Researcher: The target is a WG beta repeat domain-containing protein from Campylobacter concisus: MFLGFDGVWSFNEGFAAVQKDRKWGYINTKGEQIVECQFDDADFFHEGFAVVKKDYKYGYINTKGEQIIECKFDYAWYFKEGFAPVQKDGKWGYINTKGEQIIECKFDDAYSFYEGFAAVQKDGKRGYINTKGCFVIFDESKK

The starting design is a 73-residue minibinder: MTAEQKELMKRKNRILKEMSFLVEIIKDTIEFVENNSLGDEELEEAIKAIKLALREIKDLGKELKAVEEKLKQ

What is the site like?

Modeller: The binder's two helices lie across strands and loops rich in aromatic side chains. Helix 1 runs from target Trp9 and Phe44, past Trp77 and Tyr111, to Arg126 and Phe138. Helix 2 covers target Tyr114 and Tyr128. All structures and outcomes here are computed predictions, with no measurement behind them.

Researcher: With the starting design as the current lead, what does E4D+E24N+E42D do to binding?

Modeller: It greatly weakens predicted binding. Binder Glu4 rests against target Trp9 and Phe44 and hydrogen-bonds to Ser10, whereas the shorter Asp4 holds no stable contact. The other replacements lose salt bridges to target Arg126 and Lys142, so the blame may be shared.

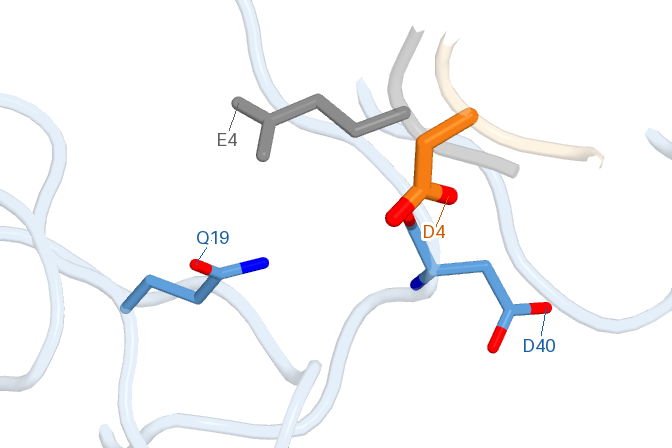
E4D, with the old side chain in gray, the new one in orange, and target Gln19 and Asp40 in blue. The close-ups each come from a single predicted structure, whose polar contacts are dashed; the text goes by what most predictions agree on, which may be fewer bonds.

Researcher: How should A3I+D28Y rank against the current lead?

Modeller: Far below it, as modelled. Binder Ala3 fits against target Trp9 and Trp24, but Ile3 loses both. Binder Tyr28 gives up the salt bridge to target Arg126 and only grazes Lys142, and the binder shifts.

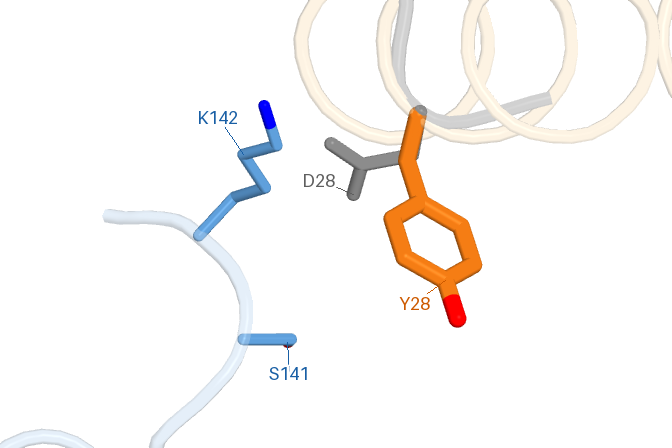
D28Y, with target Ser141 and Lys142.

Researcher: Does I25E+D59E+E63V improve binding?

Modeller: No, predicted binding is worse. Binder Ile25 lies against target Ala119, Arg126 and Tyr128, a patch probably ill suited to a carboxylate, and Glu25 just hydrogen-bonds to that tyrosine. In the shifted binder, Glu59 loses target Tyr114, while Val63 trades a salt bridge with target Lys80 for contact with Phe44.

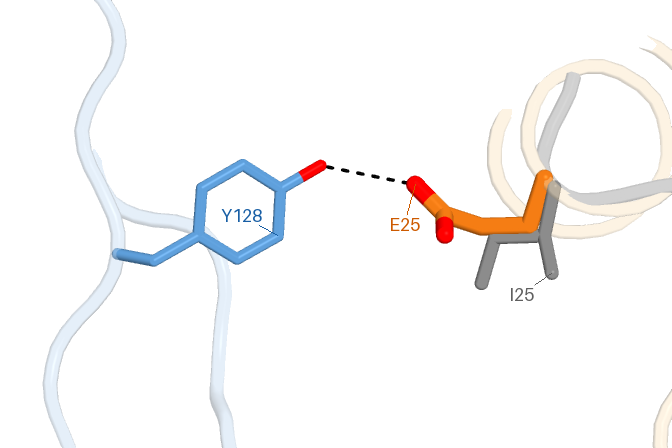
I25E, with target Tyr128.

Researcher: Is F21L+L22W+I25Y better, worse or the same?

Modeller: Far worse in the prediction, which cannot place the binder reliably. Binder Phe21 normally nestles among target Tyr111, Ala119, Val120, Gln121 and Arg126. Shrinking it while enlarging two neighbours may spoil that fit, but there are no dependable new contacts to check.

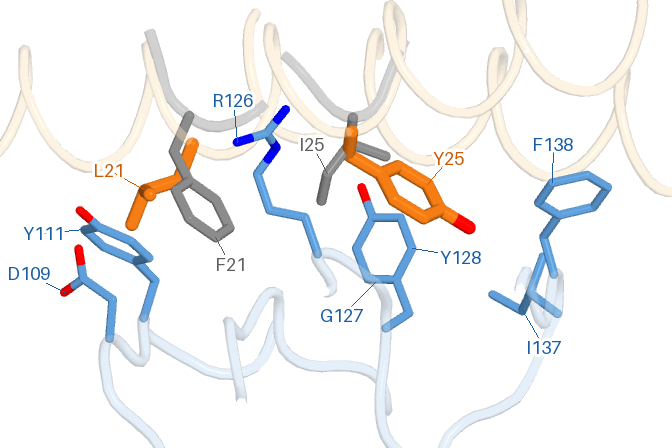
F21L and I25Y overlaid on the current lead, with target residues including Tyr111, Arg126 and Tyr128.

Researcher: Gain, loss or no change from I25Y+E63D?

Modeller: A large predicted loss. The binder docks differently, with its Tyr25 merely brushing target Glu115, and its Asp63 meeting target Phe44 and His46 instead of Lys80. Tyrosine may be too bulky for the isoleucine's place, though this step doesn't isolate it.

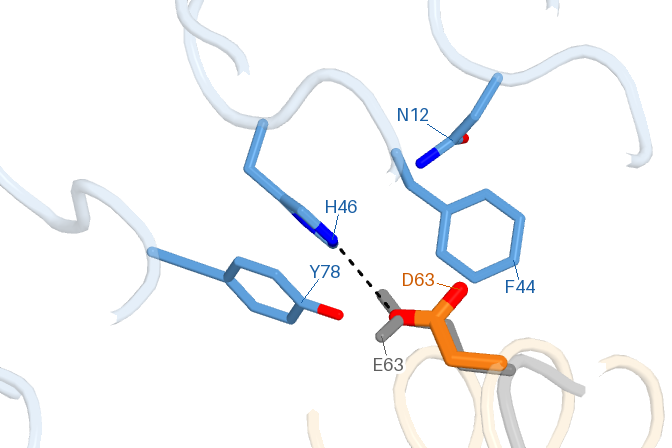
E63D, with target Asn12, Phe44, His46 and Tyr78.

Researcher: Is E7D+E24R+E45D an upgrade or a downgrade?

Modeller: A steep predicted downgrade. Binder Arg24 replaces the acid paired with target Arg126, plausibly turning attraction into repulsion. The binder settles differently, its Asp7 pairing with target Lys53 instead of lying against Trp9, Asp43 and Phe44. Binder position 45 has little contact to lose.

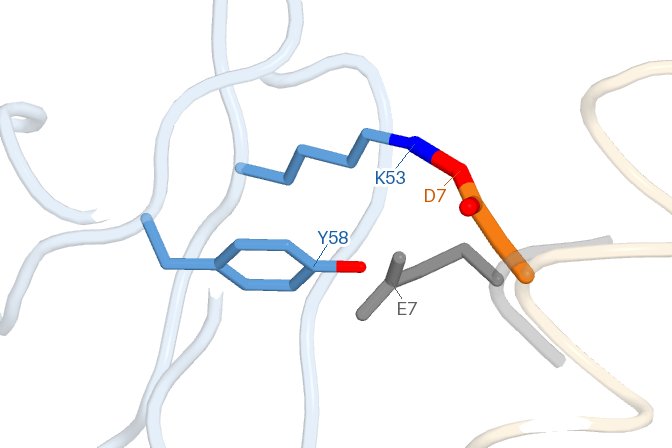
E7D, with target Lys53 and Tyr58.

Researcher: What does E4Y+L52E do to binding?

Modeller: It sharply weakens modelled binding. Binder Leu52 sits among target Tyr114, Glu115, Phe117 and Tyr128. In the altered arrangement, Glu52 packs only against target Tyr114 and lies near Glu115, which probably repels it. Binder Tyr4 loses the hydrogen bonds to target Ser10 and just skims Trp24.

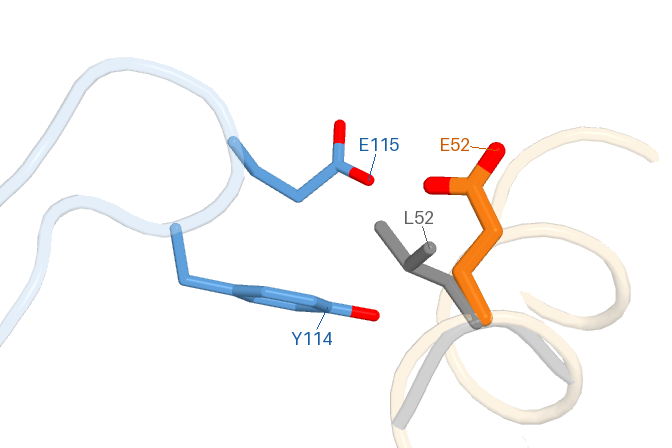
L52E, with target Tyr114 and Glu115.

Researcher: Where does E18D+E24G+D59E rank against the current lead?

Modeller: Far below it, with no trustworthy predicted placement. The original binder residues touch target Tyr111, Arg126 and Tyr114, respectively. Two replacements keep the charge but alter the reach, while glycine removes a salt-bridging side chain and may loosen the helix. Any of these could contribute.

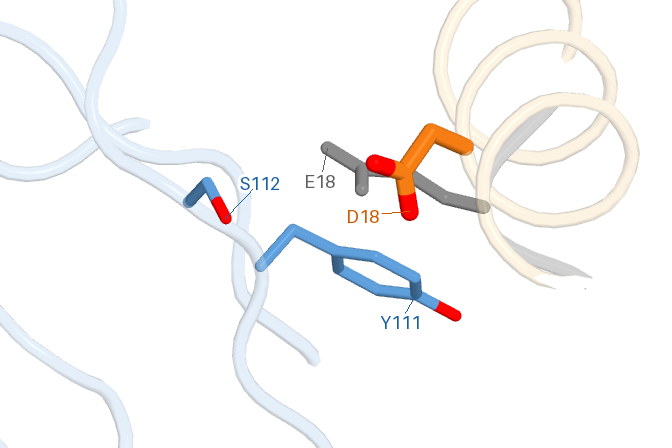
E18D, with target Tyr111 and Ser112.

Researcher: Does L8G+D59S improve binding?

Modeller: No, it is expected to make binding much worse. Binder Leu8 leans on target Phe44, and binder Asp59 hydrogen-bonds to target Tyr114. Neither smaller residue keeps a stable contact, and the binder repositions, perhaps because each helix loses a foothold.

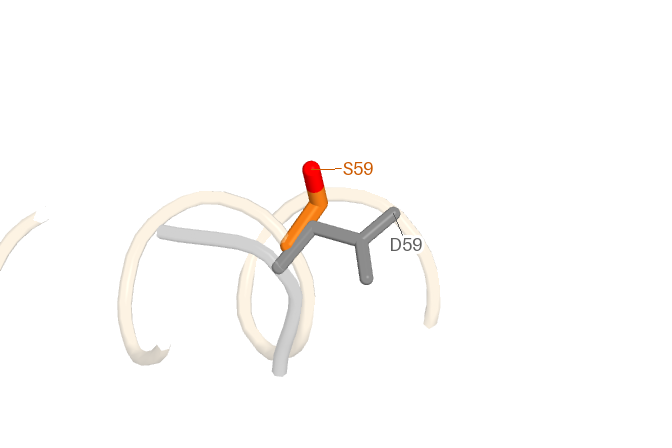
D59S, with no target residue near enough to draw.

Researcher: Is E7M+L52E better, worse or the same?

Modeller: Much worse, by prediction. The binder sits differently, with its Met7 against target Asp41 and Lys53 instead of Trp9, Asp43 and Phe44. Binder Glu52 again lies near target Glu115, without the leucine's packing. That recurrence suggests an acid is unwelcome here, although it never appears alone.

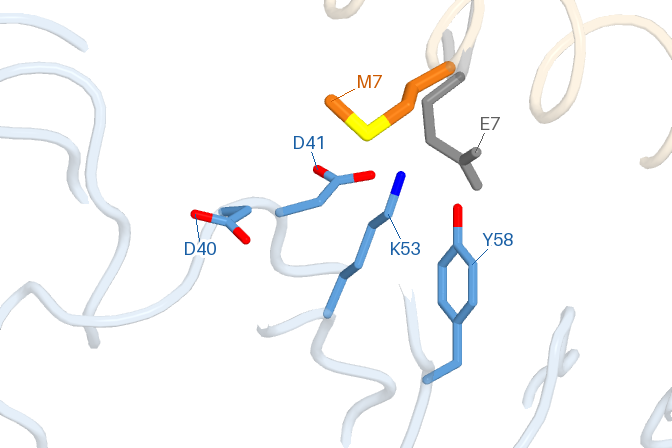
E7M, with target Asp40, Asp41, Lys53 and Tyr58.

Researcher: Gain, loss or no change from E4K+L8F+A49Y?

Modeller: No real predicted change, so the starting design remains the current lead. Binder Tyr49 packs against target Phe117, Tyr128, Val136 and Ile137, where alanine scarcely reaches. Binder Phe8 keeps target Phe44, while binder Lys4 keeps target Trp9 but loses Ser10 and Phe44. Gains and losses may cancel.

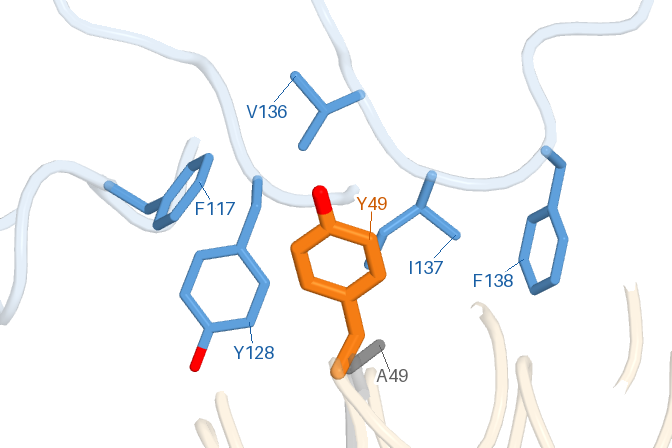
A49Y, with target Phe117, Tyr128, Val136, Ile137 and Phe138.

Researcher: Is F32W+E56Y an upgrade or a downgrade?

Modeller: A predicted upgrade, and both replacements enter the current lead. Binder Tyr56 touches target Tyr114 as the glutamate does, but a ring may suit that aromatic partner better. Binder Trp32 keeps target Phe138 and drops Lys143. New hydrogen bonds also link binder Glu18 to the backbone of target Ser112, and the binder's Ala49 backbone to target Tyr128. The step doesn't separate the two replacements.

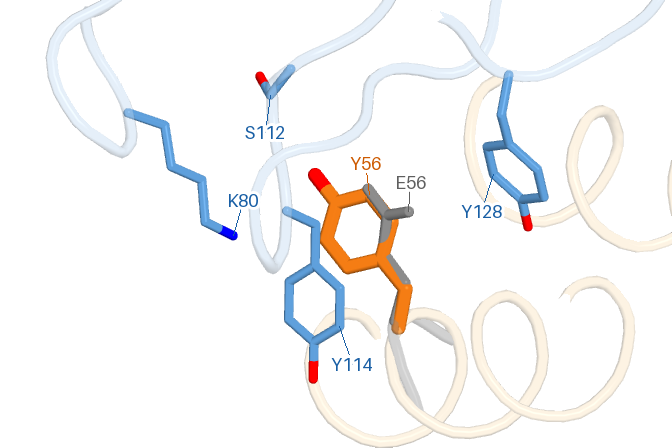
E56Y, with target Lys80, Ser112, Tyr114 and Tyr128.

Researcher: What does A3V+R55N do to binding?

Modeller: It weakens predicted binding. Binder Val3 retains target Trp9 and Trp24. Binder Asn55 still touches target Tyr114, but the backbone hydrogen bond to it and the arginine's salt bridge with target Glu115 are gone, which seems the likelier cause.

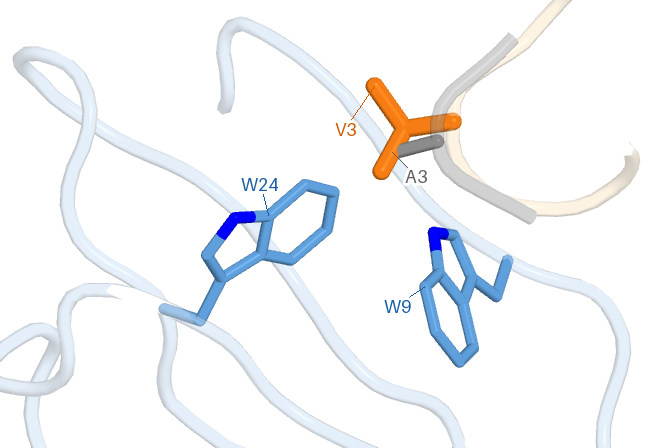
A3V, with target Trp9 and Trp24.

Researcher: How should K17R+A49D rank against the current lead?

Modeller: Far below it in predicted binding. Binder Arg17 preserves the lysine's contacts with target Asp109 and Tyr111. The docking changes, however, and the backbone of binder residue 49 switches its hydrogen bond from target Tyr128 to Tyr114. The new aspartate lies near target Glu115, so repulsion is again plausible.

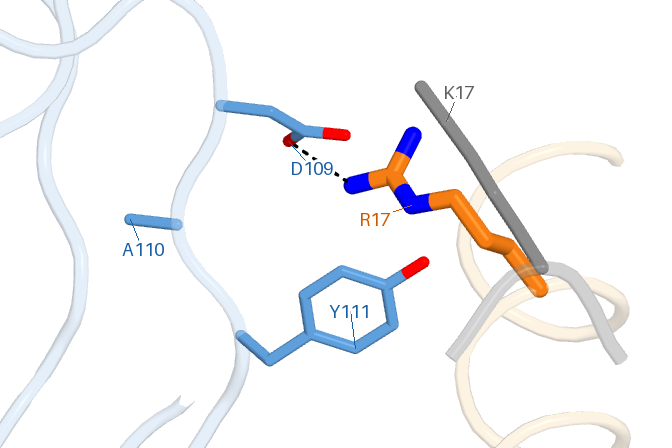
K17R, with target Asp109, Ala110 and Tyr111.

Researcher: Does F21W+E45D improve binding?

Modeller: No, computed binding is far worse. Binder Trp21 keeps target Tyr111, Gln121 and Arg126 but loses Ala119 and Val120, and binder Ile25 also comes off that alanine. Binder Asp45 makes only glancing contact, so the larger ring is the main suspect.

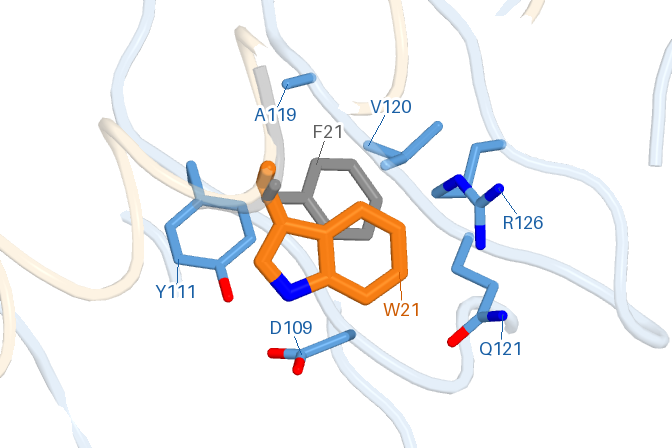
F21W, with target Tyr111, Ala119, Val120, Gln121 and Arg126.

Researcher: Is K10I+R14H+E42D better, worse or the same?

Modeller: About the same in prediction, so it isn't kept. Binder Ile10 rests on target Trp77, which the lysine only grazes. Binder His14 keeps target Trp77 and Tyr111, hydrogen-bonding to the tryptophan instead of the Ala110 backbone. Binder position 42 loses only a faint touch on target Lys142.

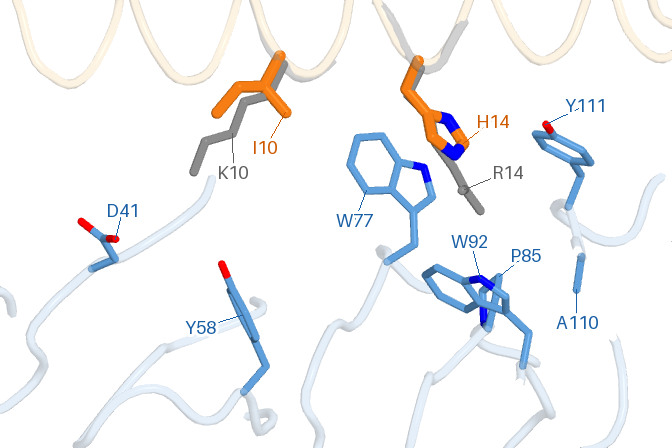
R14H and K10I, with target residues including Asp41, Trp77, Ala110 and Tyr111.

Researcher: Gain, loss or no change from F21W+E41A?

Modeller: A large predicted loss. Binder position 41 has no lasting contact either way. Here binder Trp21 keeps all the phenylalanine's partners and adds target Asp109, so its own contacts don't explain the result. Yet binder Ile25 again loses target Ala119, and the hydrogen bonds from binder Glu18 and Ala49 disappear. Tryptophan may prop the surrounding surfaces apart.

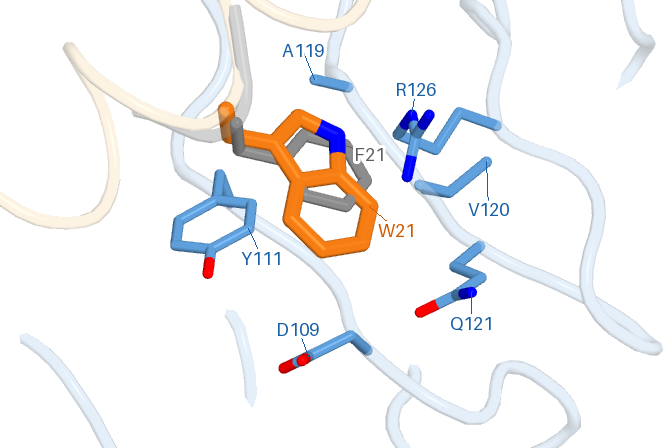
F21W, with target Asp109, Tyr111, Ala119, Val120, Gln121 and Arg126.

Researcher: Is E7K+R11L+R14H an upgrade or a downgrade?

Modeller: A predicted upgrade, and all three join the current lead. Binder Glu7 sits near the like charge of target Asp43. Lys7 keeps its packing and adds a salt bridge to target Asp41 and a hydrogen bond to the Ala42 backbone. Binder Leu11 gives up a salt bridge with target Asp43 but retains Trp77 and Tyr78. Binder His14 and Tyr56 hydrogen-bond to target Trp77 and Lys80, respectively, as in the neutral K10I+R14H+E42D step. The charge reversal is therefore an appealing explanation, though it isn't isolated.

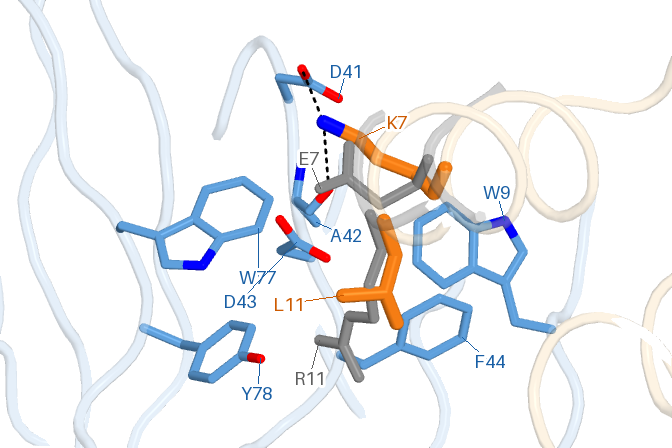
E7K and R11L, with target Trp9, Asp41, Ala42, Asp43, Phe44, Trp77 and Tyr78.

Researcher: What does V23G+W32F do to binding?

Modeller: Nothing notable; predicted binding holds steady and the current lead stays. Binder position 23 remains out of contact, while binder Phe32 keeps target Phe138 and adds Glu140 and Lys143. Either ring seems to serve, hinting that E56Y matters more in the earlier pair.

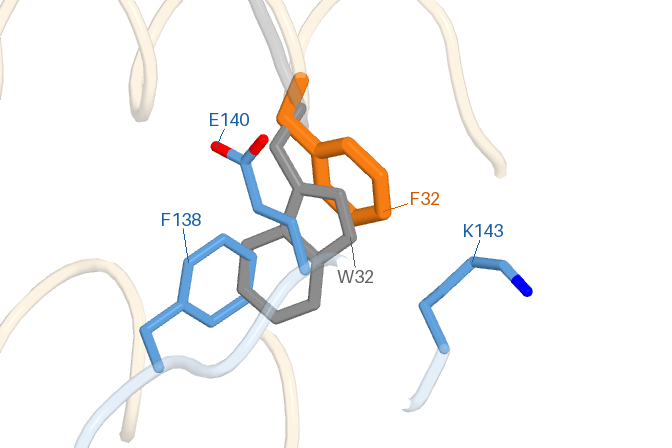
W32F, with target Phe138, Glu140 and Lys143.

Researcher: Which design is best overall?

Modeller: The best predicted binder carries E7K+R11L+R14H+F32W+E56Y: MTAEQKKLMKLKNHILKEMSFLVEIIKDTIEWVENNSLGDEELEEAIKAIKLALRYIKDLGKELKAVEEKLKQ

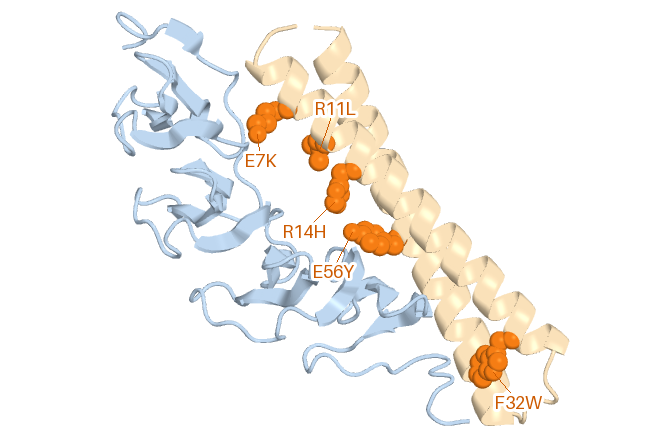
The final complex, with the target pale blue, the binder pale orange, and side chains that differ from the start as orange spheres.

Researcher: What does this target want from a binder?

Modeller: The predictions favor closely fitted hydrophobic side chains: binder Phe21 and Ile25 around target Ala119, binder Leu52 and Tyr56 against target Tyr114, and a ring at binder position 32 against target Phe138. Binder Ala3, Leu8, Leu11 and His14 cover the target's aromatics toward the other end.

They also favor complementary charges, with binder Lys7 by target Asp41, binder Glu24 and Asp28 by target Arg126, and binder Arg55 by target Glu115, plus binder Asp59 hydrogen-bonding to target Tyr114. In the binder, they disfavor tryptophan at 21, tyrosine or glutamate at 25, and acids at 49 or 52. Because every step combines replacements, each single-position preference remains an inference.